A minibinder for a DUF559 domain-containing protein from Myxococcota

The starting design was a three-helix minibinder of 66 residues, lying against a mostly helical face of its target, a DUF559 domain-containing protein from Myxococcota. All structures and binding changes described here are computational predictions, not experimental observations.

Target sequence: MARIRRSHLSAIATQLRHAPTFGEAALWEELRSAKLGVTFRRQVPLRGFIVDFYASRARLVVEVDGGYHVERATADARRDRALERAGFRVLRLSEELVVTRREEAVAQVRVALVE

Starting design: MLSEAERRRREVVERFFSAHKERFLAFLKAGGTLEELVELIRKKAGGFPELTKEAKEELEKFLAEQ

Folding the sequences together gives this model.
């Protein structure tokens, strides 16, 4: 049988690279299928950013924070301010919270949905 | 005995491997290296050290089963 070609390897790598992080996958299981009463979309382009999760009825962006680097925190703050100036509310959840205390993460999303 | 936090971390890691098992095998069969696969999976742990460790352990188990 023929080996999978180099272009196929690149396609597989791209699929894996774009797969959700562990925290994103964990949170999606709680948000999908309107489980919280509103539809969330994943990987939504908003104002030049791609956001993890978006509920349009609430204008709510939910981000799962996957790192600790100072440079990332600064860029995240600029991004959050830009989205907030555009009229979106931004909830940022740590991956640790989402993975290990998921019910608490979901509770924060529920609160954000009604604020 | 695993703590609840450790149990939940391992559950998330195991689901990821279950969901992507065939892609991991296809990647290696296409000539992808183990080092490349480790790095792709490491990025899914998002800098969370315990998840990174658990993901590496699950990859080792996965490869041992092949």
């Amino acid at each position: 049988m023929a080996r999978i070609r180099r272009s196929h390897l690149s396609a597989i790598a791209t699929q894996l690279r774009h797969a959700p992080t562990f925290g994103e996958a964990a949170l999606w299981e709680e948000l999908r299928s309107a489980k919280l009463g509103v539809t969330f979309r994943r990987q939504v382009p908003l104002r030049g950013f791609i956001v993890d999760f978006y509920a349009s009825r609430a204008r709510l962006v939910v981000e799962v924070d996957g790192g600790y680097h100072v440079e990332r925190a600064t860029a995240d703050a600029r991004r959050d301010r830009a989205l907030e100036r555009a009229g979106f509310r931004v909830l940022r959840l740590s991956e640790e919270l989402v993975v290990t205390r998921r019910e608490e993460a979901v509770a924060q999303v529920r609160v954000a949905l009604v604020e | 005995m695993l703590s609840e936090a450790e149990r939940r971390r391992r559950e998330v890691v195991e689901r990821f491997f279950s969901a992507h098992k065939e892609r991991f095998l296809a990647f290696l069969k296409a000539g992808g290296t183990l080092e490349e696969l480790v790095e792709l999976i490491r990025k899914k742990a998002g800098g969370f050290p315990e998840l990174t460790k658990e993901a590496k352990e699950e990859l080792e188990k996965f490869l041992a089963e092949q």

The binder's first helix spanned the site, with A5, R8 and R9 against target T100 at one end, and F24 and F27 on a hydrophobic strip formed by target L9, I12, A13 and L16 at the other. Between them, target F22 sat among binder V12, V13, F16, A45, L51 and A55. From the second helix, binder K44 reached over to hydrogen-bond with the target backbone. Each trial was made on the best design up to that point, called the working design, and compared with it.

1. L37Y replaced a leucine in the second helix that only grazed target L16. The variant scored far below the working design. It could not be placed reliably on the target, so no contacts explain the loss, though tyrosine may have been too bulky for the binder's own packing.

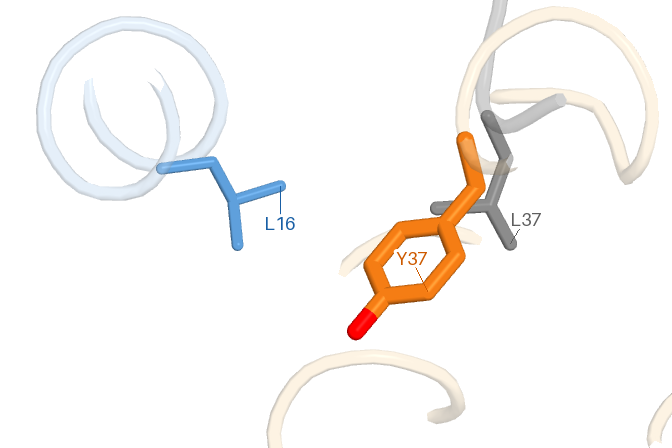
L37Y near target L16, with the old side chain in gray, the new one in orange and the target in blue. In every panel, a dashed line is a polar contact in that particular model; the discussion ignores those that don't recur across predictions.

2. F27L changed the first-helix phenylalanine that rested on target L9, I12 and A13. It scored below the working design. Leucine still reached target L9 and I12 but lost A13, suggesting that it covered this hydrophobic strip less fully than a broad aromatic ring.

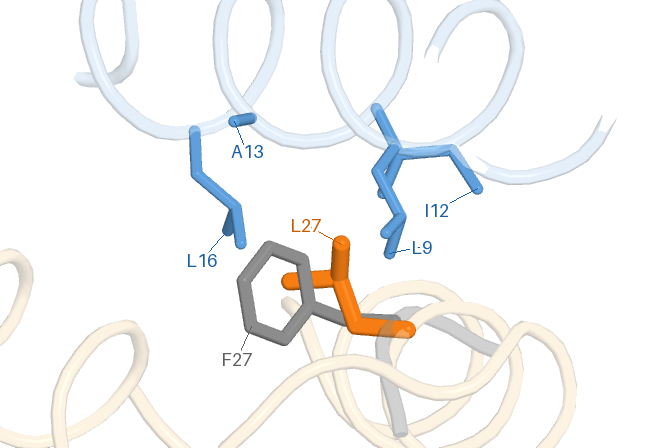
F27L beside target L9, I12, A13 and L16.

3. K44S shortened the lysine that hydrogen-bonded to the backbone of target L16, R17 and A19 and lay along A19, T21 and F22. The result came in below the working design. Serine kept the contact and main-chain hydrogen bond with target F22, but the side-chain bonds vanished. Binder G46 also lost its bond to target G67, while binder L40 gained target A13. Lysine probably suited the site because its positive tip could reach the carbonyls exposed at the end of a target helix.

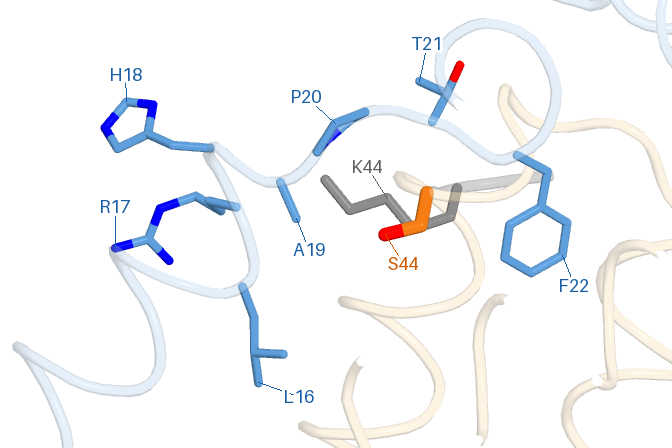
K44S with the target segment from L16 to F22.

4. R8N altered a first-helix arginine that touched target T100 and formed a salt bridge with target E103. It scored about level with the working design and was not kept. Asparagine stayed against target T100 and hydrogen-bonded to its backbone, while binder R9 gained a main-chain bond to target V99. These bonds may have offset the lost salt bridge.

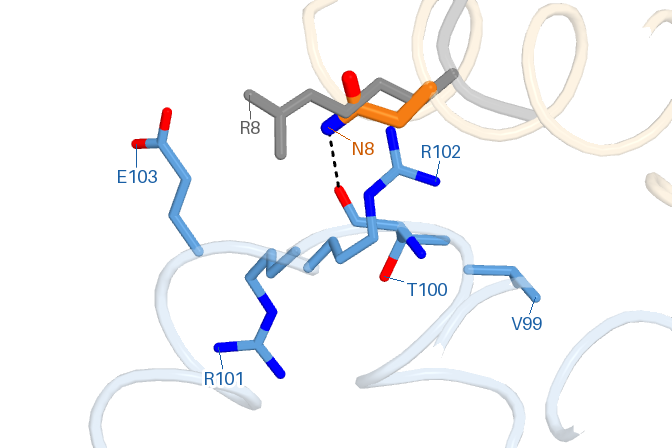
R8N alongside target V99 to E103.

5. R9F/L40N/A45Y/G47V changed residues across the interface: R9 had touched target V99 and T100, L40 target L16 and R17, and A45 target F22, while G47 had brushed target Y68. The combination scored far below the working design and gave no dependable binding arrangement. Crowding of target F22 by tyrosine was one plausible cause, but the substitutions could not be judged separately.

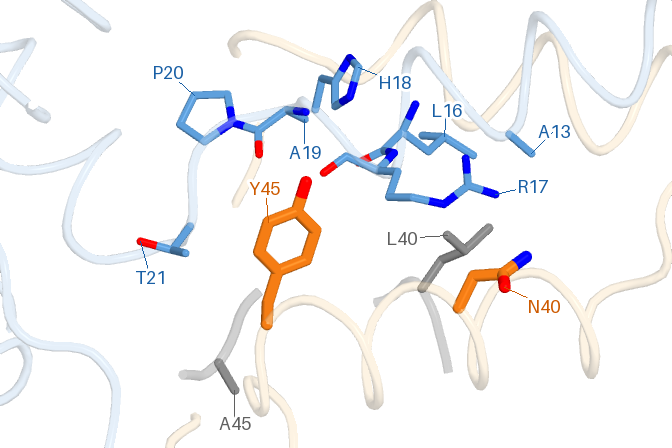
A45Y and L40N, overlaid on the earlier design's pose, with target A13 and L16 to T21.

6. A5Y/A45F/G46V/F48R replaced A5 on target T100, A45 on target F22, and two loop residues: G46, bonded through its main chain to target G67, and F48, against target E96. This set fell far below the working design. Its position on the target was uncertain. Added bulk where the second helix turned into the loop might have spoiled the fit, although no single substitution could be blamed.

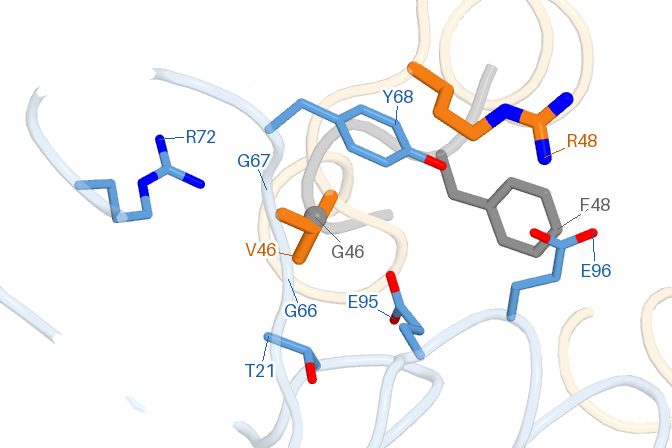
G46V and F48R, superimposed on the earlier design's pose, near target G67, Y68, E95 and E96.

7. H20Y exchanged a first-helix histidine that leaned on target L16. It scored above the working design and was carried forward. Tyrosine lay against target A19 instead, and binder G46 lost its bond to target G67. A more hydrophobic side chain than histidine may have better suited this nonpolar patch of the target loop.

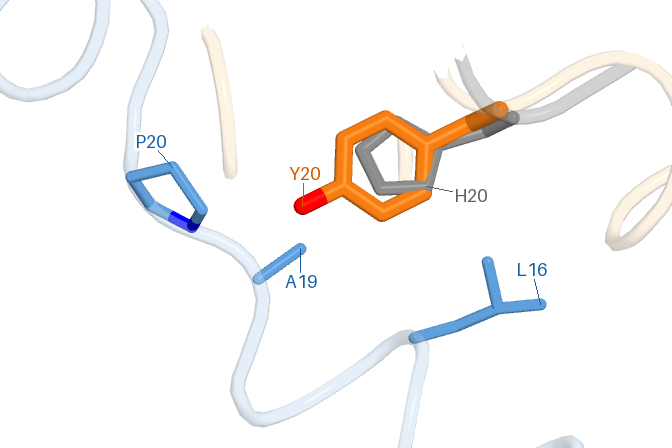
H20Y with target L16, A19 and P20.

8. F48E put an acid in place of the loop phenylalanine next to target E96. The score was essentially unchanged, and the working design kept F48. Glutamate touched target E95 and sat near the like charge of target E96, while binder L51 gained target V99. Any repulsion was apparently mild or compensated, and the ring seemed to have contributed little.

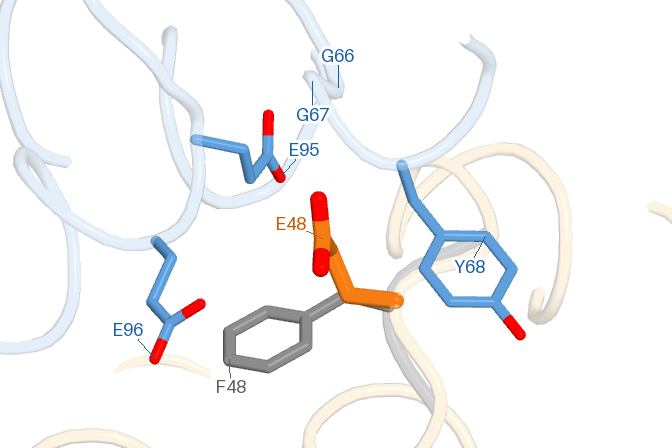
F48E near target Y68, E95 and E96.

9. F27W enlarged the ring that, in the working design, covered target L9, I12, A13 and L16. It scored on a par with that design and was not adopted. Tryptophan held target L9, I12 and A13, though not L16. Both aromatics reached target A13 where leucine had not, which fitted the idea that the strip needed breadth and phenylalanine already supplied enough.

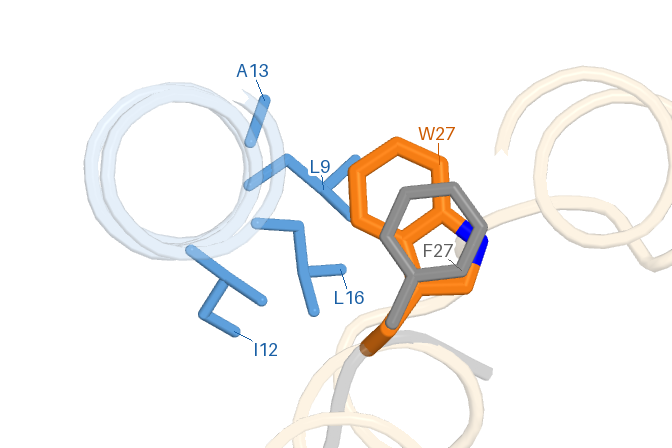
F27W against target L9, I12, A13 and L16.

10. R23Y replaced a first-helix arginine lying against target L16. The variant roughly matched the working design, so arginine stayed. Tyrosine touched target Q15 as well as L16, and binder A26 met target I12. The extra contacts brought no evident benefit, perhaps because arginine's aliphatic stem already covered the leucine adequately.

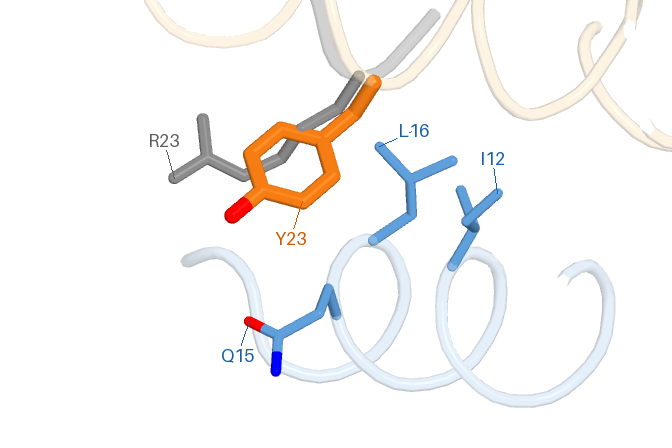
R23Y beside target I12, Q15 and L16.

11. R15Y/F16G/A45I/L51F changed R15, which skimmed target E29, together with F16, A45 and L51, which surrounded target F22. Binder F16 had also touched target A19. The variant scored far below the working design, and no trustworthy complex emerged. Removing one wall of the pocket while thickening others could have destroyed it, and glycine could have weakened the first helix, but these effects were not separable.

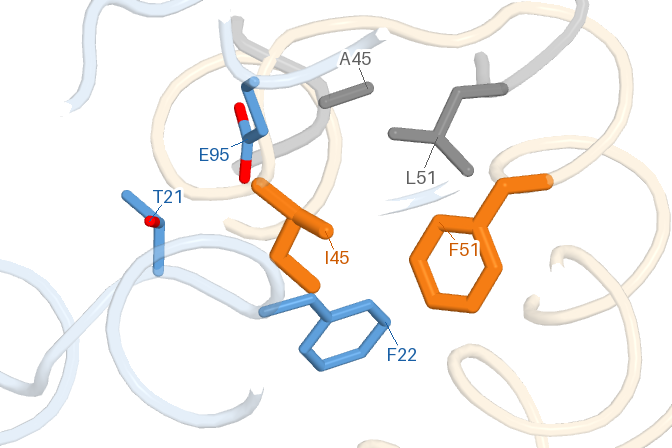
A45I and L51F around target T21, F22 and E95.

12. F16Y added a hydroxyl to the first-helix ring that touched target A19 and F22. This scored above the working design and joined H20Y. Tyrosine hydrogen-bonded to the backbone of target P20 and contacted target P20, F22 and A25, while binder V12 gained target A26. The likely advantage was a polar bond added while the ring went on lining the pocket.

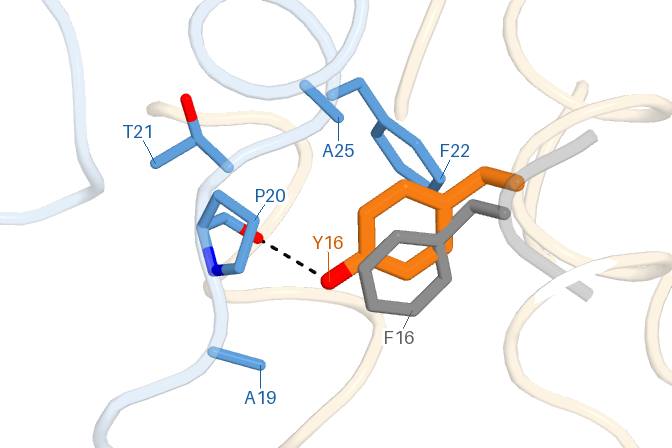
F16Y with target A19, P20, T21, F22 and A25.

13. K44E reversed the charge of the lysine bonded to the backbone of target L16, R17 and A19. It landed far below the working design, with no reliable placement on the target. Glutamate cannot donate those hydrogen bonds and would bring negative charge toward carbonyl oxygens, which could explain a larger loss than serine had caused.

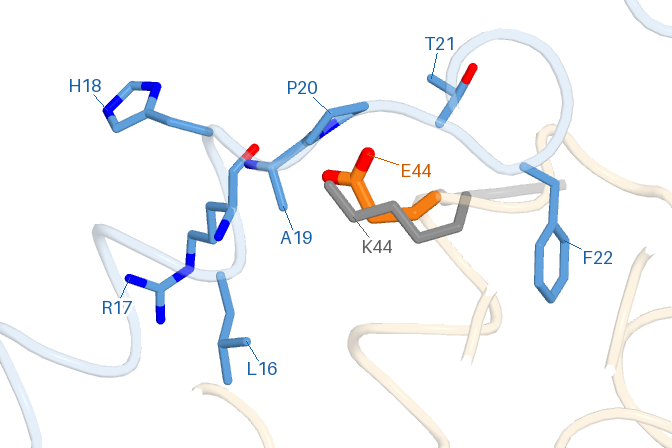
K44E with target residues L16 through F22.

14. K43E made the same reversal at the neighbouring lysine, which had no consistent contact with the target. It scored about even with the working design and was not retained. Glutamate only brushed target T21, so the position was probably exposed enough to accept either charge.

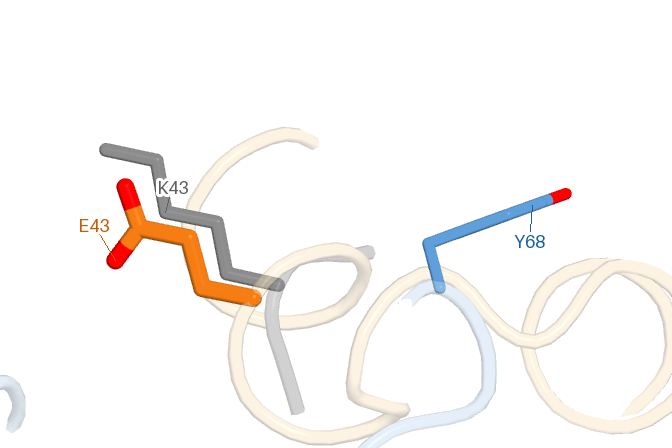
K43E shown with target Y68.

15. R8V/Y20W/F24I/L51W replaced R8 at target T100 and E103, Y20 at target A19 and P20, F24 at target L16, and L51 at target F22. Together they scored below the working design. The tryptophans preserved the old contacts and W51 added target V99, but V8 lost the salt bridge, V8 and I24 scarcely reached the target, and binder V12 came away from target F22. Thinner coverage or a distorted pocket might have been responsible, with no substitution isolated as the cause.

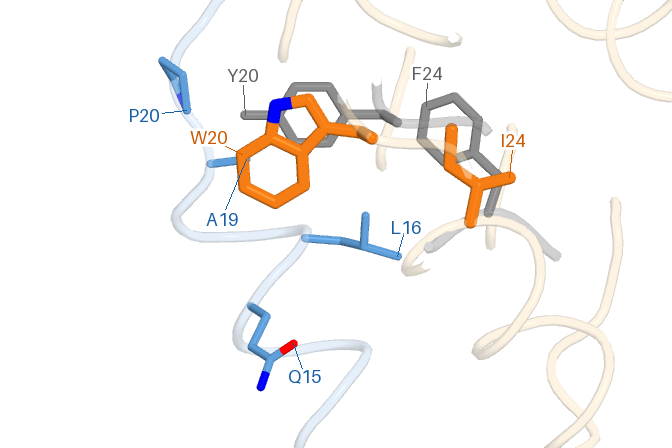
Y20W and F24I near target Q15, L16, A19 and P20.

16. I41L/K43E/F48S/E54V changed I41, in slight contact with target F22, F48, by then against target E95, and K43 and E54, neither with a regular target partner. The set scored above the working design, and all four were carried forward. Binder S48 and P49 settled against target Y68, and binder R9 formed a salt bridge with target E96. L41 and E43 made only marginal contact, and V54 none that persisted. A smaller loop residue may have allowed closer seating, but the gain belonged to the combination, K43E alone having been neutral.

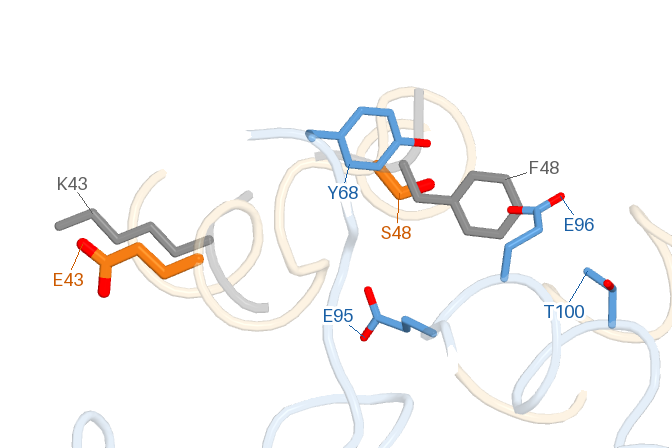
F48S and K43E with target Y68, E95, E96 and T100.

17. Y20L removed the ring lying on target A19 and P20. The score stayed close to that of the working design, which kept tyrosine. Leucine only grazed target A19, and binder L51 lost target F22, so the contacts did not explain the tie. Possibly the earlier gain here had come more from replacing histidine with something less polar than from tyrosine's particular shape.

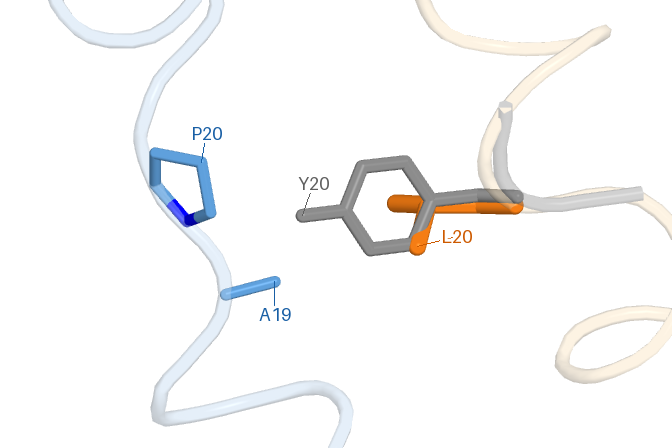
Y20L beside target A19 and P20.

18. A45L enlarged the alanine at the end of the second helix, directly against target F22. The variant scored far below the working design. Leucine still touched target F22, and binder F17 now did too, but binder L51 and A55 lost it, and K44 lost its hydrogen bond to target L16. The extra bulk seemed to displace the target ring from its seat. That also fitted the poor combinations containing tyrosine, phenylalanine or isoleucine here, without proving their cause.

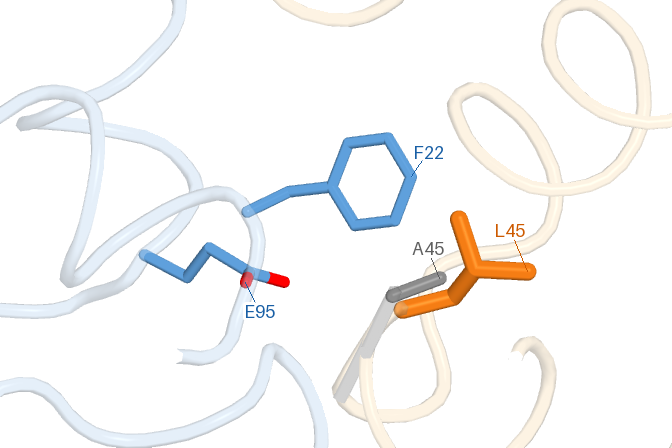
A45L with target F22 and E95.

19. A30G removed a methyl group that touched target L9 from the end of the first helix. It scored about the same as the working design and was not kept. Glycine made only glancing contact with target R5 and L9, while binder Y16 regained packing against target P20. This peripheral methyl probably contributed little.

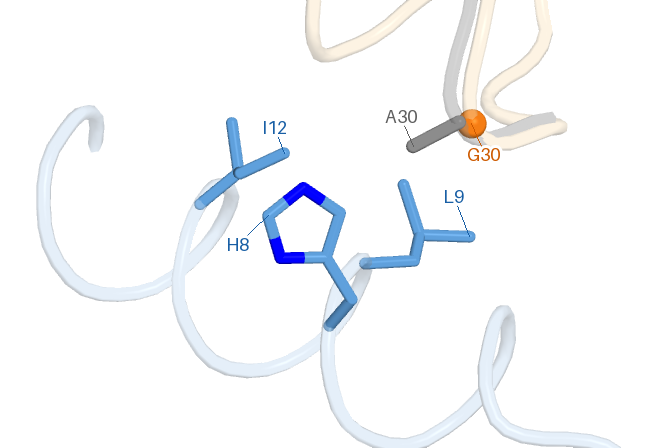
A30G near target H8, L9 and I12.

The best design overall was the one from trial 16, carrying F16Y/H20Y/I41L/K43E/F48S/E54V. It scored far above the starting design, and its interface was predicted with confidence.

Final design: MLSEAERRRREVVERYFSAYKERFLAFLKAGGTLEELVELLREKAGGSPELTKVAKEELEKFLAEQ

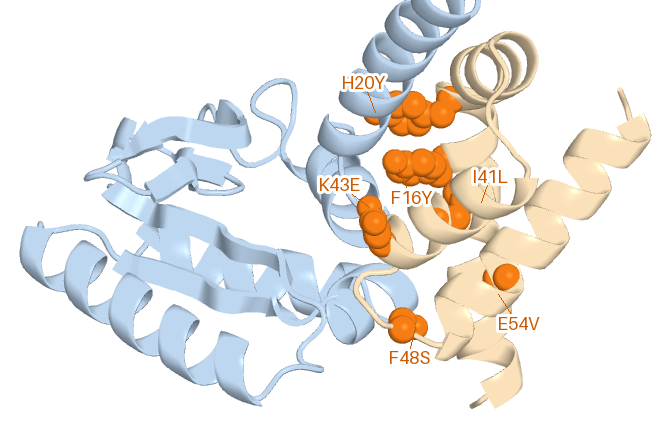
The final complex, with the target in pale blue, the binder in pale orange and the side chains that differ from the start as orange spheres.

The predictions favor a binder that encloses target F22 in a close-fitting hydrophobic pocket, built here from V12, V13, Y16, A45, L51 and A55. Position 45 does best kept small, and tyrosine at 16 both lines the pocket and bonds to the backbone of target P20. Beside the pocket, they favor lysine at 44 for the carbonyls of target L16, R17 and A19, an aromatic at 27 across target L9, I12 and A13, and tyrosine or leucine over histidine at 20. Serine at 48 against target Y68, with binder R9 paired to target E96, is supported only as part of a combined change.

Binder positions 8, 23, 30 and 43 appear more forgiving, at least for the single substitutions tried. For predicted binding, the things to avoid are bulk at 45, a short or acidic residue at 44, a smaller aliphatic at 27 and tyrosine at 37.